# Reshaping a nanobody's interface with a DUF2958 protein

The target is a bacterial DUF2958 domain-containing protein.

Target sequence: MDEIAQTPMPLLTSNQREQLLANGRQPGRDHVPVVKFFNPVGIGTWLATELDADNDTCFGLADLGFPEIGSFSLEELASLSLPFGMHIERDILFTAVYPLSAYAEAAHEAGSITTAIRILSNAARLGARRGPDAFPPLAETRNPIGTHRANAPPSSASSA

Starting nanobody, numbered sequentially along its chain: AVQLQASGGGFVQPGGSLRLSCAASGFTVRDAFMNWFRQAPGKEREFVSEITAGRGWTYYADSVKGRFTISRDNSKNTVYLQMNSLRAEDTATYYCAKHGFISALTGATYYWGQGTQVTVSS

Backbone model:
């Protein structure tokens, strides 16, 4: 039997998969993250907002030491073997209330997605007491994923 | 092979405008995440702007938001950076770059073009 078929926690529930696919059919929108994945034994956090029709390519925010918006593969995440028999996990406690761009902005400033989530969760509690304009509106949320990534890739990376 | 050719730099007074171009070959810009970075002397290279593969969603560093606009022309396989309201602090060598995928193991791999110099001075 297929070892992957015996994994006890699939990366997506059926409802999450359907929401991600629906979001993927509206790619001009700044969607709210549907699911968070994380590396339980090291660096790696992913927020996904969209899934392409190929049922594999996600769009969202990834943090492998530098938060960045981009595409990543569910199959790659599911296939990773980590120390101690661990795997990339879905965070079953994760709930998002802001669009992806807000998480990206906060992650850029904080240097990590994990810290950004904490910041925005705190702001949501305070914003509920202060009103809905405590955070930027959806239409203005194309802030840069900031990135001292300019200091990571070598200038000679290059032509393939 | 992937090649990126940045051009359009020059001297400009504060408050002026320039448009940078990044002509690409060896891949289709619509299918790639395309970036502008800049590096001032003695400083680390910093992110300026990104346009995403496919959907063309745009992102900007806070320091340039509202002044710079990234765009692409898929028929010319070219990405642009329109720079308005230029300031002395925008003086840098500007590089265009691409990446396509964020590997769970290695992160994004960037392909870099040659830089083009932008100098903002009175």
């Amino acid at each position: 039997m297929d070892e992957i078929a015996q994994t006890p926690m699939p990366l997506l529930t059926s409802n999450q998969r359907e929401q991600l696919l629906a979001n993927g059919r509206q790619p001009g929108r700044d969607h709210v993250p549907v699911v968070k994945f994380f590396n339980p034994v090291g660096i790696g956090t992913w927020l996904a907002t969209e899934l392409d029709a190929d049922n594999d390519t996600c769009f969202g925010l990834a943090d492998l030491g530098f938060p960045e918006i981009g595409s990543f593969s569910l199959e790659e995440l599911a296939s990773l073997s980590l120390p101690f028999g661990m795997h990339i996990e879905r965070d079953i406690l994760f709930t998002a209330v802001y669009p992806l761009s807000a998480y990206a902005e906060a992650a850029h400033e904080a240097g990590s997605i994990t810290t950004a989530i904490r910041i925005l969760s705190n702001a949501a509690r305070l914003g509920a007491r202060r009103g809905p304009d405590a955070f930027p509106p959806l239409a203005e949320t194309r802030n840069p994923i900031g990135t001292h990534r300019a200091n990571a890739p070598p200038s000679s990376a290059s032509s393939a | 092979a992937v090649q990126l050719q940045a051009s359009g730099g020059g001297f400009v007074q504060p408050g002026g405008s320039l448009r940078l171009s990044c002509a690409a070959s060896g891949f289709t810009v619509r299918d790639a995440f395309m970036n502008w970075f800049r590096q001032a002397p003695g400083k680390e290279r910093e992110f300026v702007s990104e346009i995403t593969a496919g959907r063309g969603w745009t992102y900007y560093a806070d320091s340039v938001k509202g002044r710079f606009t990234i765009s692409r022309d898929n028929s010319k396989n070219t990405v642009y950076l329109q720079m308005n309201s230029l300031r002395a602090e925008d003086t840098a060598t500007y590089y265009c770059a691409k990446h396509g995928f964020i590997s769970a193991l290695t992160g994004a791999t960037y392909y870099w073009g040659q830089g083009t110099q932008v100098t903002v001075s009175s």

All structures and changes in binding here are predictions, not measurements.

## The central strands and their margins

Bearing the F33E substitution in CDR1, the binder is predicted to bind the target with about unchanged strength. Phe33 rests on the target's Phe59 and Gly70, whereas glutamate only grazes them in a shifted pose. The contacts do not explain why the lost packing costs so little. The starting design remains the parent.

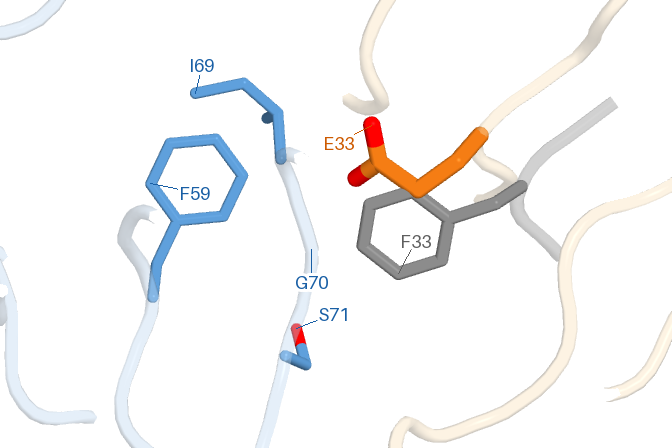
F33E beside target Phe59, Ile69 and Gly70, with the old side chain gray, the new one orange and target residues blue. Here and below, any dashes link polar atoms that lie close in one sampled model; the text follows the consensus of the predictions, so the two can differ.

The next change is A108P in CDR3, and its predicted effect is a tighter hold. Both residues only brush the target's Glu68, so proline may act by stiffening the loop or through the accompanying shift in pose. This mutant becomes the parent.

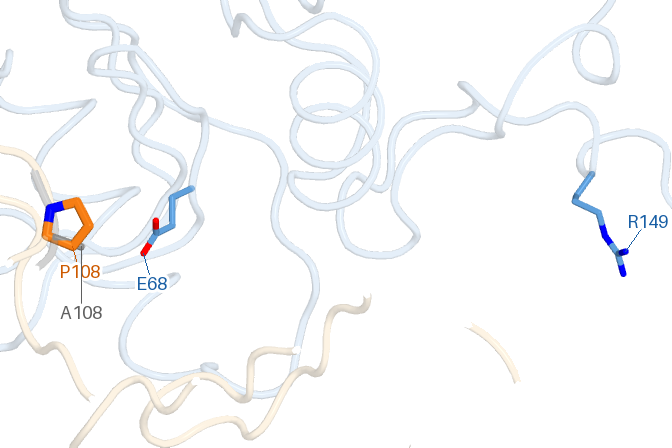
A108P near target Glu68 and Arg149.

From what the model says, combining I102N, A104W and P108N likely diminishes binding greatly. In the parent, Ile102 lies against target Ala62, Glu68 and Gly70, while Ala104 meets target Glu76. The mutant cannot be placed reliably. Lost hydrophobic packing, crowding or a floppier CDR3 could each be responsible, and the parent stays.

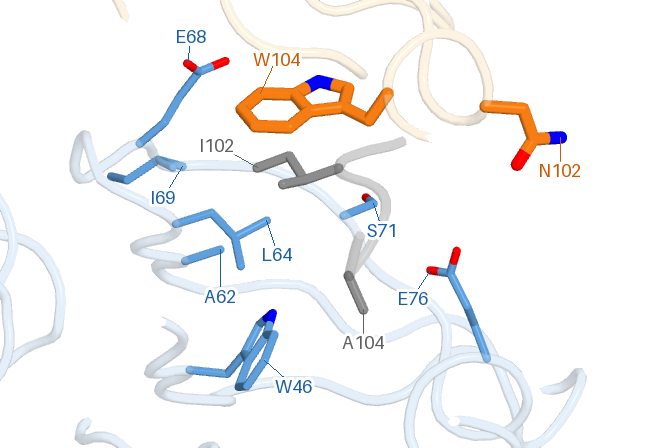
I102N and A104W laid onto the parent's pose, among target Trp46, Ala62, Glu68 and Glu76.

With Y59N and H99K, the binder is expected to bind more strongly. In CDR3, Lys99 turns histidine's hydrogen bond with target Glu68 into a salt bridge and also bonds to the backbone of target Ile69. In CDR2, Asn59 gives up tyrosine's packing on Ile69, while Trp57 gains contact with target Arg149. The charge pair is a plausible source of the gain, though it is not tested alone. Both substitutions carry forward.

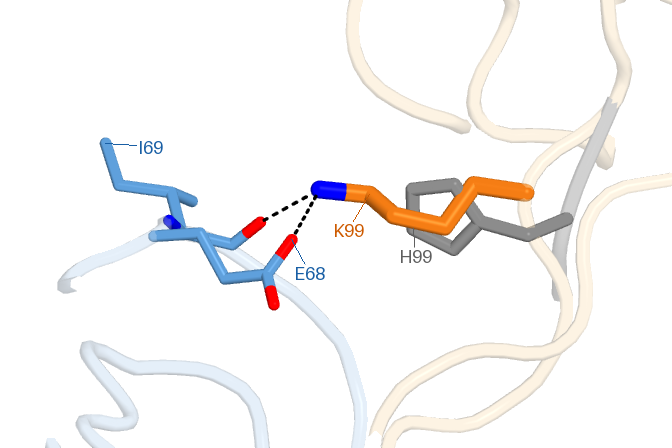
H99K beside target Glu68 and Ile69, with the old binder laid onto the new pose.

The change G56A in CDR2 leaves the modelled hold neither tighter nor looser. Glycine only skims target Asn151 and alanine finds no lasting partner, suggesting that this position contributes little. The parent keeps glycine.

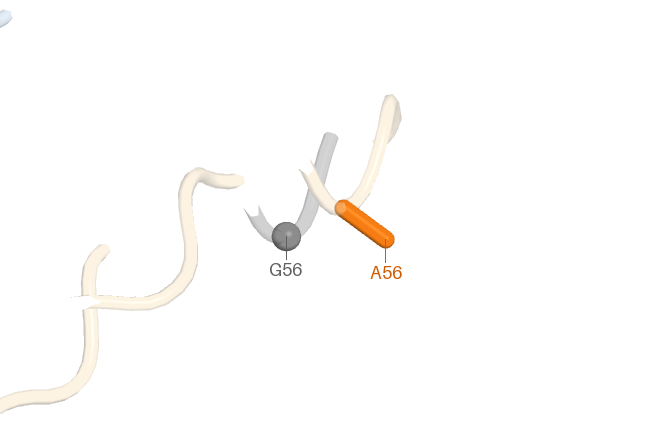
G56A, with no target residue close enough to draw.

According to the model, E50N with I102Y likely weakens binding severely. The binder's Glu50 hardly reaches target Ile69, but its Ile102 fits against the target's strands and pairs backbones with Ser71. No dependable pose emerges for the mutant. Tyrosine may be too bulky there, although the two effects cannot be separated. Neither substitution is kept.

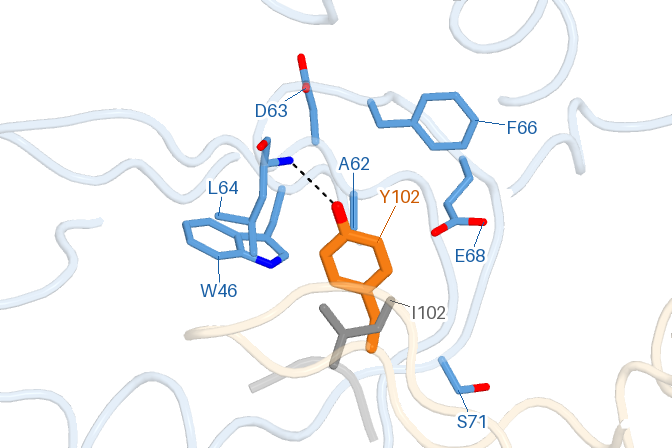
I102Y among target Trp46, Ala62, Leu64, Glu68 and Ser71.

## The acidic patches and neighboring surfaces

Carrying F101R in CDR3, the binder is predicted to bind more strongly. Phenylalanine lies against target Thr57 and Ser71. Arginine instead hydrogen-bonds to Thr57 and forms salt bridges with target Asp54 and Asp56, so a long, positive side chain appears to suit this acidic loop. Arg101 joins the parent.

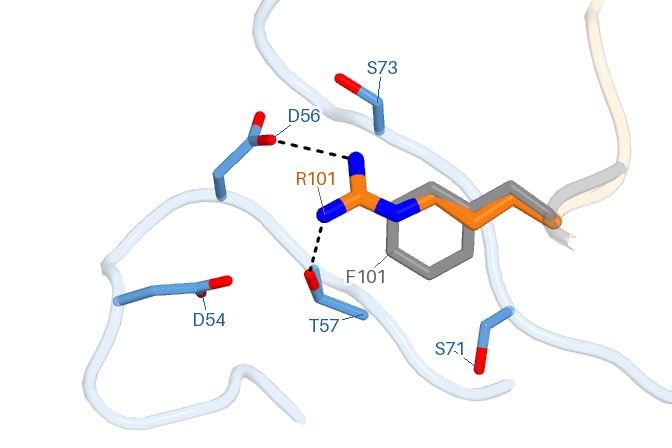
F101R near target Asp54, Asp56 and Thr57, with the old binder laid onto the new pose.

Next come G54R, R55Y and N59Y in CDR2, and the computed hold is tighter. Tyr55 gives up arginine's salt bridges to target Glu50 and Asp52, but hydrogen-bonds to Glu50 and the Arg29 backbone while lying along Pro27, Gly28 and Phe59. The binder's new Arg54 lightly touches the same acidic pair, and its restored Tyr59 settles against target Ile69, His108, Asn143 and Pro144. The gain may be shared, and all three carry forward.

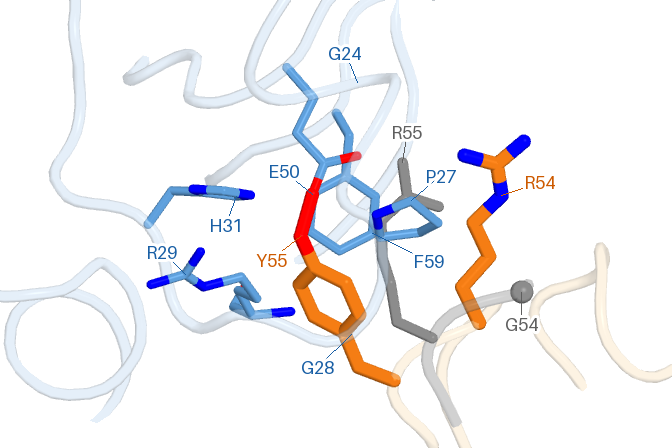
R55Y and G54R beside target Pro27, Arg29, Glu50 and Phe59.

The model indicates that I102T likely diminishes binding. Threonine keeps the backbone hydrogen bond with target Ser71 but loses isoleucine's packing on Ala62, Glu68 and Gly70. This single substitution suggests that the hydrophobic side chain matters in addition to the backbone pairing. Ile102 stays.

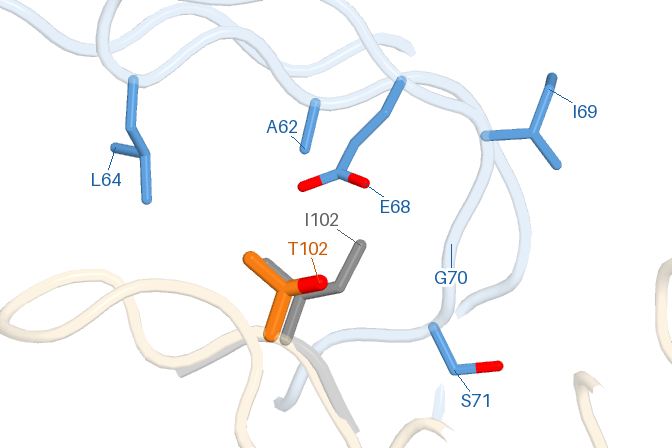
I102T against target Ala62, Glu68, Gly70 and Ser71.

Bearing K99R, the binder is expected to bind far less strongly. Arginine preserves lysine's links to target Glu68 and Ile69, but brings its positive charge close to target Arg149. The binder's Trp57 and Ala104 also lose their packing on target Leu100 and Trp46, respectively. Repulsion and a poorer fit may explain why so conservative a swap costs so much. Lys99 is retained.

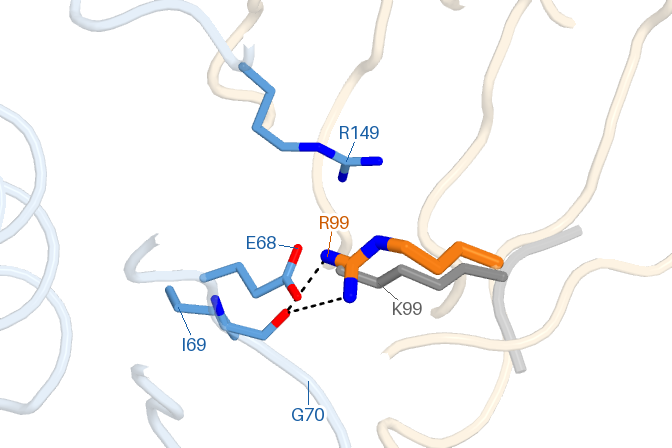
K99R near target Glu68, Ile69 and Arg149.

The change R54G gives a looser predicted hold. Arg54 makes only glancing contacts, but without it the pose moves and the binder's Tyr55 loses its hydrogen bond to target Glu50 and its packing on Phe59. Arginine may steady the loop over this acidic patch, and it remains in the parent.

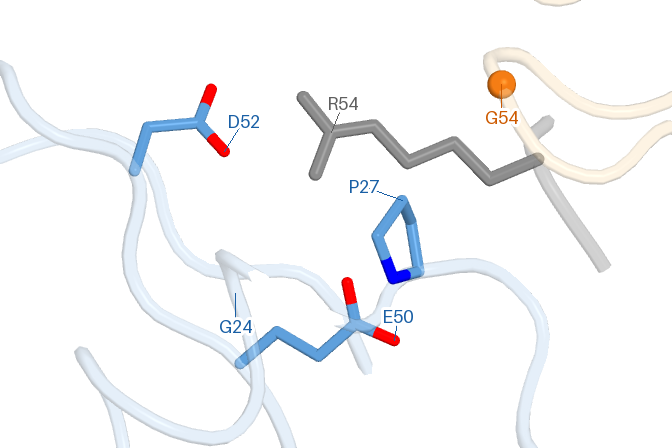
R54G near target Gly24, Pro27, Glu50 and Asp52.

## The helix around target Glu76

By the model's account, A104N in CDR3 likely reduces binding sharply. The backbone hydrogen bond to target Glu76 survives, but alanine's packing on target Trp46 disappears, and new contacts elsewhere do not compensate. A polar amide probably sits poorly beside that aromatic ring. The mutant is set aside.

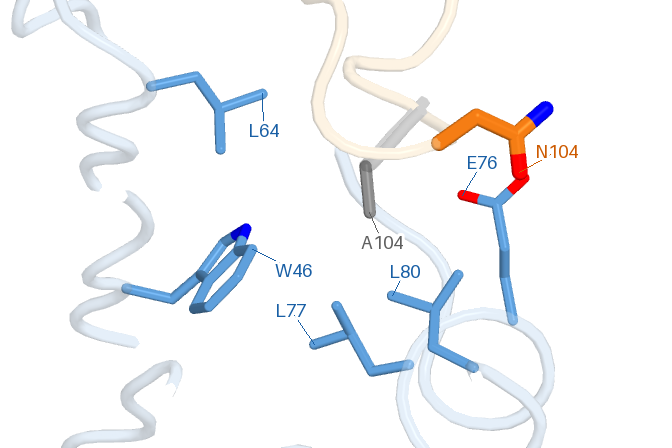
A104N among target Trp46, Leu64, Glu76 and Leu80.

## The surfaces facing CDR2 and CDR3

With T52I and Y55R, the binder is computed to bind about as strongly as before. Either residue at position 52 leans on target Ile69. Arg55 forms a salt bridge with target Glu50 in place of tyrosine's hydrogen bond, while the binder's Trp57 and Tyr59 lose some packing. Gains and losses may cancel, and the parent is unchanged.

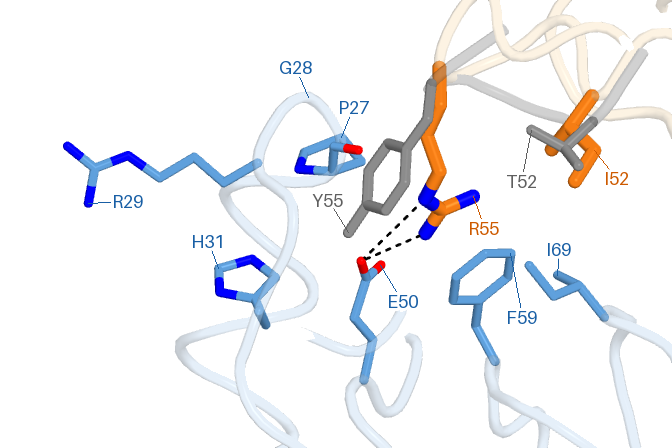
Y55R and T52I beside target Pro27, Glu50, Phe59 and Ile69.

Pairing T52Y with Y59T loosens the modelled hold. Residue 52 moves its contact from target Ile69 to Phe59, and the short Thr59 keeps none of tyrosine's packing, including that on target Ile69 and His108. Uncovering this surface is a plausible cause, though either substitution could contribute. Both are dropped.

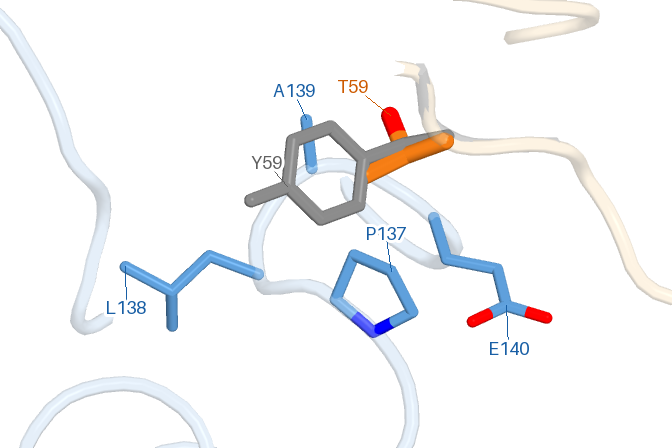
Y59T near target Pro137, Leu138, Ala139 and Glu140, with the old binder laid onto the new pose.

From what the model says, Y55K with T58Y likely enhances binding. Like tyrosine, Lys55 contacts target Phe59 and the Arg29 backbone, but it also forms a salt bridge with target Glu50 and a hydrogen bond to the Pro27 backbone. Tyr58 loses the backbone hydrogen bond that Thr58 makes to target Asn143 and finds no replacement. This mutant becomes the parent.

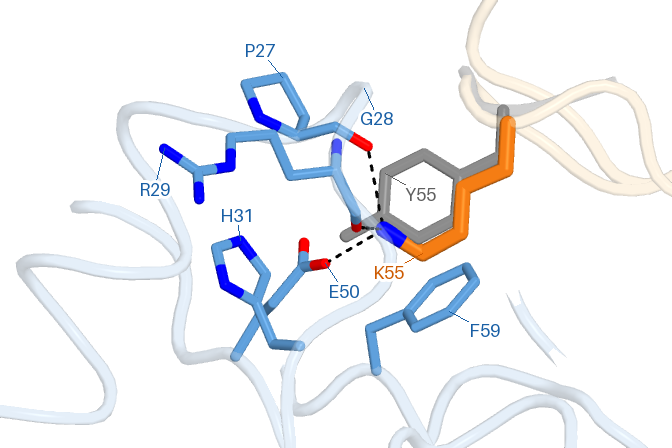
Y55K among target Pro27, Arg29, Glu50 and Phe59.

Bearing R101L and A104V, the binder is predicted to bind with much the same strength. Leu101 forfeits the salt bridges to target Asp54 and Asp56 and rests on Ser71 and Phe72. Val104 extends alanine's packing from target Trp46 to Glu76 and Leu80, which may offset the lost charge pairs. Neither substitution is adopted.

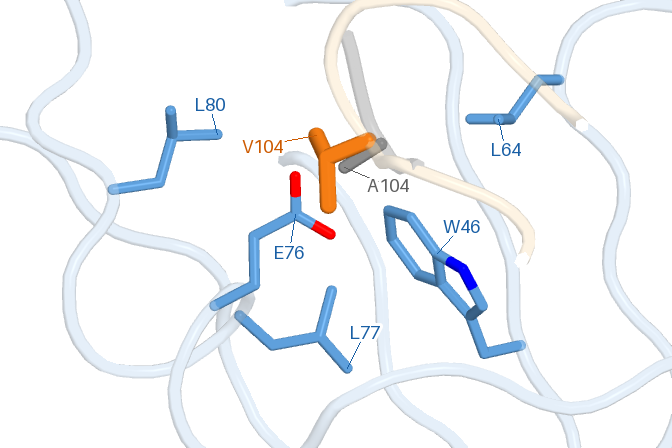
A104V among target Trp46, Glu76 and Leu80.

The change Y58T leaves the computed hold neither tighter nor looser. Tyrosine has no stable target contact, and threonine merely grazes target Asn143, Pro144 and Ile145. This points to Lys55 as the source of the gain when Y55K and T58Y come together. The parent keeps Tyr58.

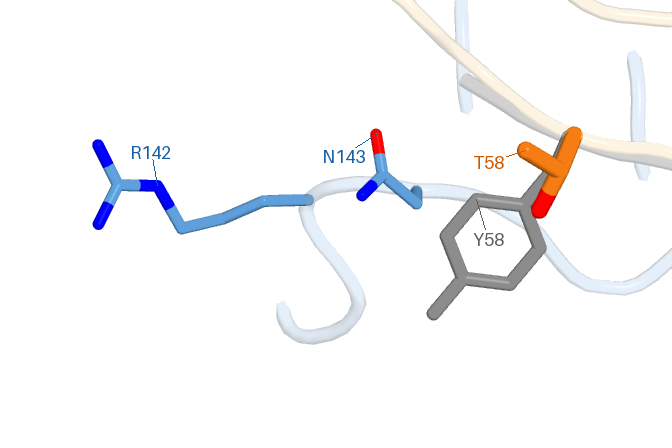
Y58T near target Arg142 and Asn143.

According to the model, combining I102L, P108G and Y110A likely diminishes binding. Leu102 keeps the backbone bond to target Ser71 but misses Ala62, and Gly108 loses proline's contact with target Glu68. Ala110 gains contact with target Ala150, while the binder's Arg101 loses its bridge to target Asp54. Altered shape and a more flexible CDR3 may both contribute, and the parent stays.

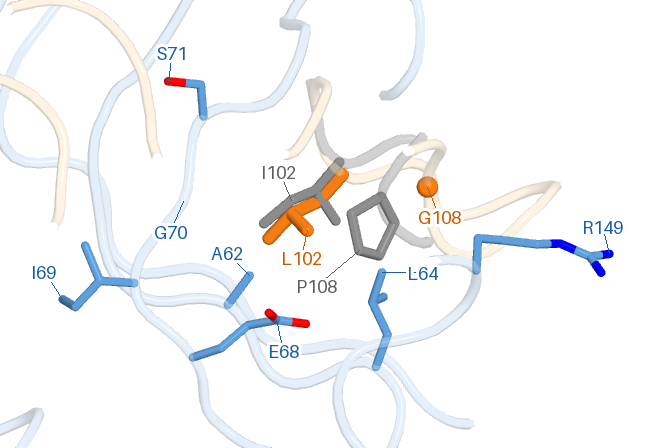
I102L and P108G near target Ala62, Glu68, Gly70 and Ser71.

## The whole interface

The best design carries G54R, R55K, T58Y, H99K, F101R and A108P, and is predicted to bind far better than the starting nanobody.

Final sequence: AVQLQASGGGFVQPGGSLRLSCAASGFTVRDAFMNWFRQAPGKEREFVSEITARKGWYYYADSVKGRFTISRDNSKNTVYLQMNSLRAEDTATYYCAKKGRISALTGPTYYWGQGTQVTVSS

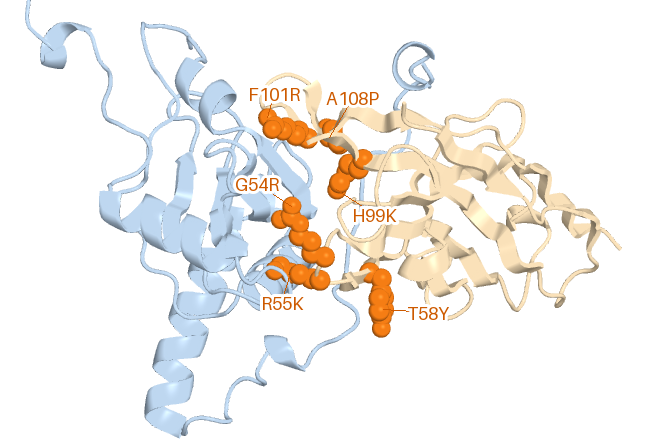
The final complex, with the target pale blue, the binder pale orange and side chains that differ from the start as orange spheres.

The predictions favor a snug nonpolar center ringed by positive charges. On the binder, Ile102 covers target Ala62 and Gly70, a small nonpolar residue at 104 meets target Trp46, and Pro108 may brace the loop. The binder's aromatic Trp57 and Tyr59 gather around target Ile69. Its Arg54 and Lys55 face the acidic patch at target Glu50, its Lys99 pairs with target Glu68, and its Arg101 reaches target Asp54 and Asp56. The predictions disfavor arginine at binder position 99, glycine at 54 and polar side chains at 102 or 104. Less certainly, since those substitutions come only in combinations, they also argue against large aromatic rings at 102 and 104.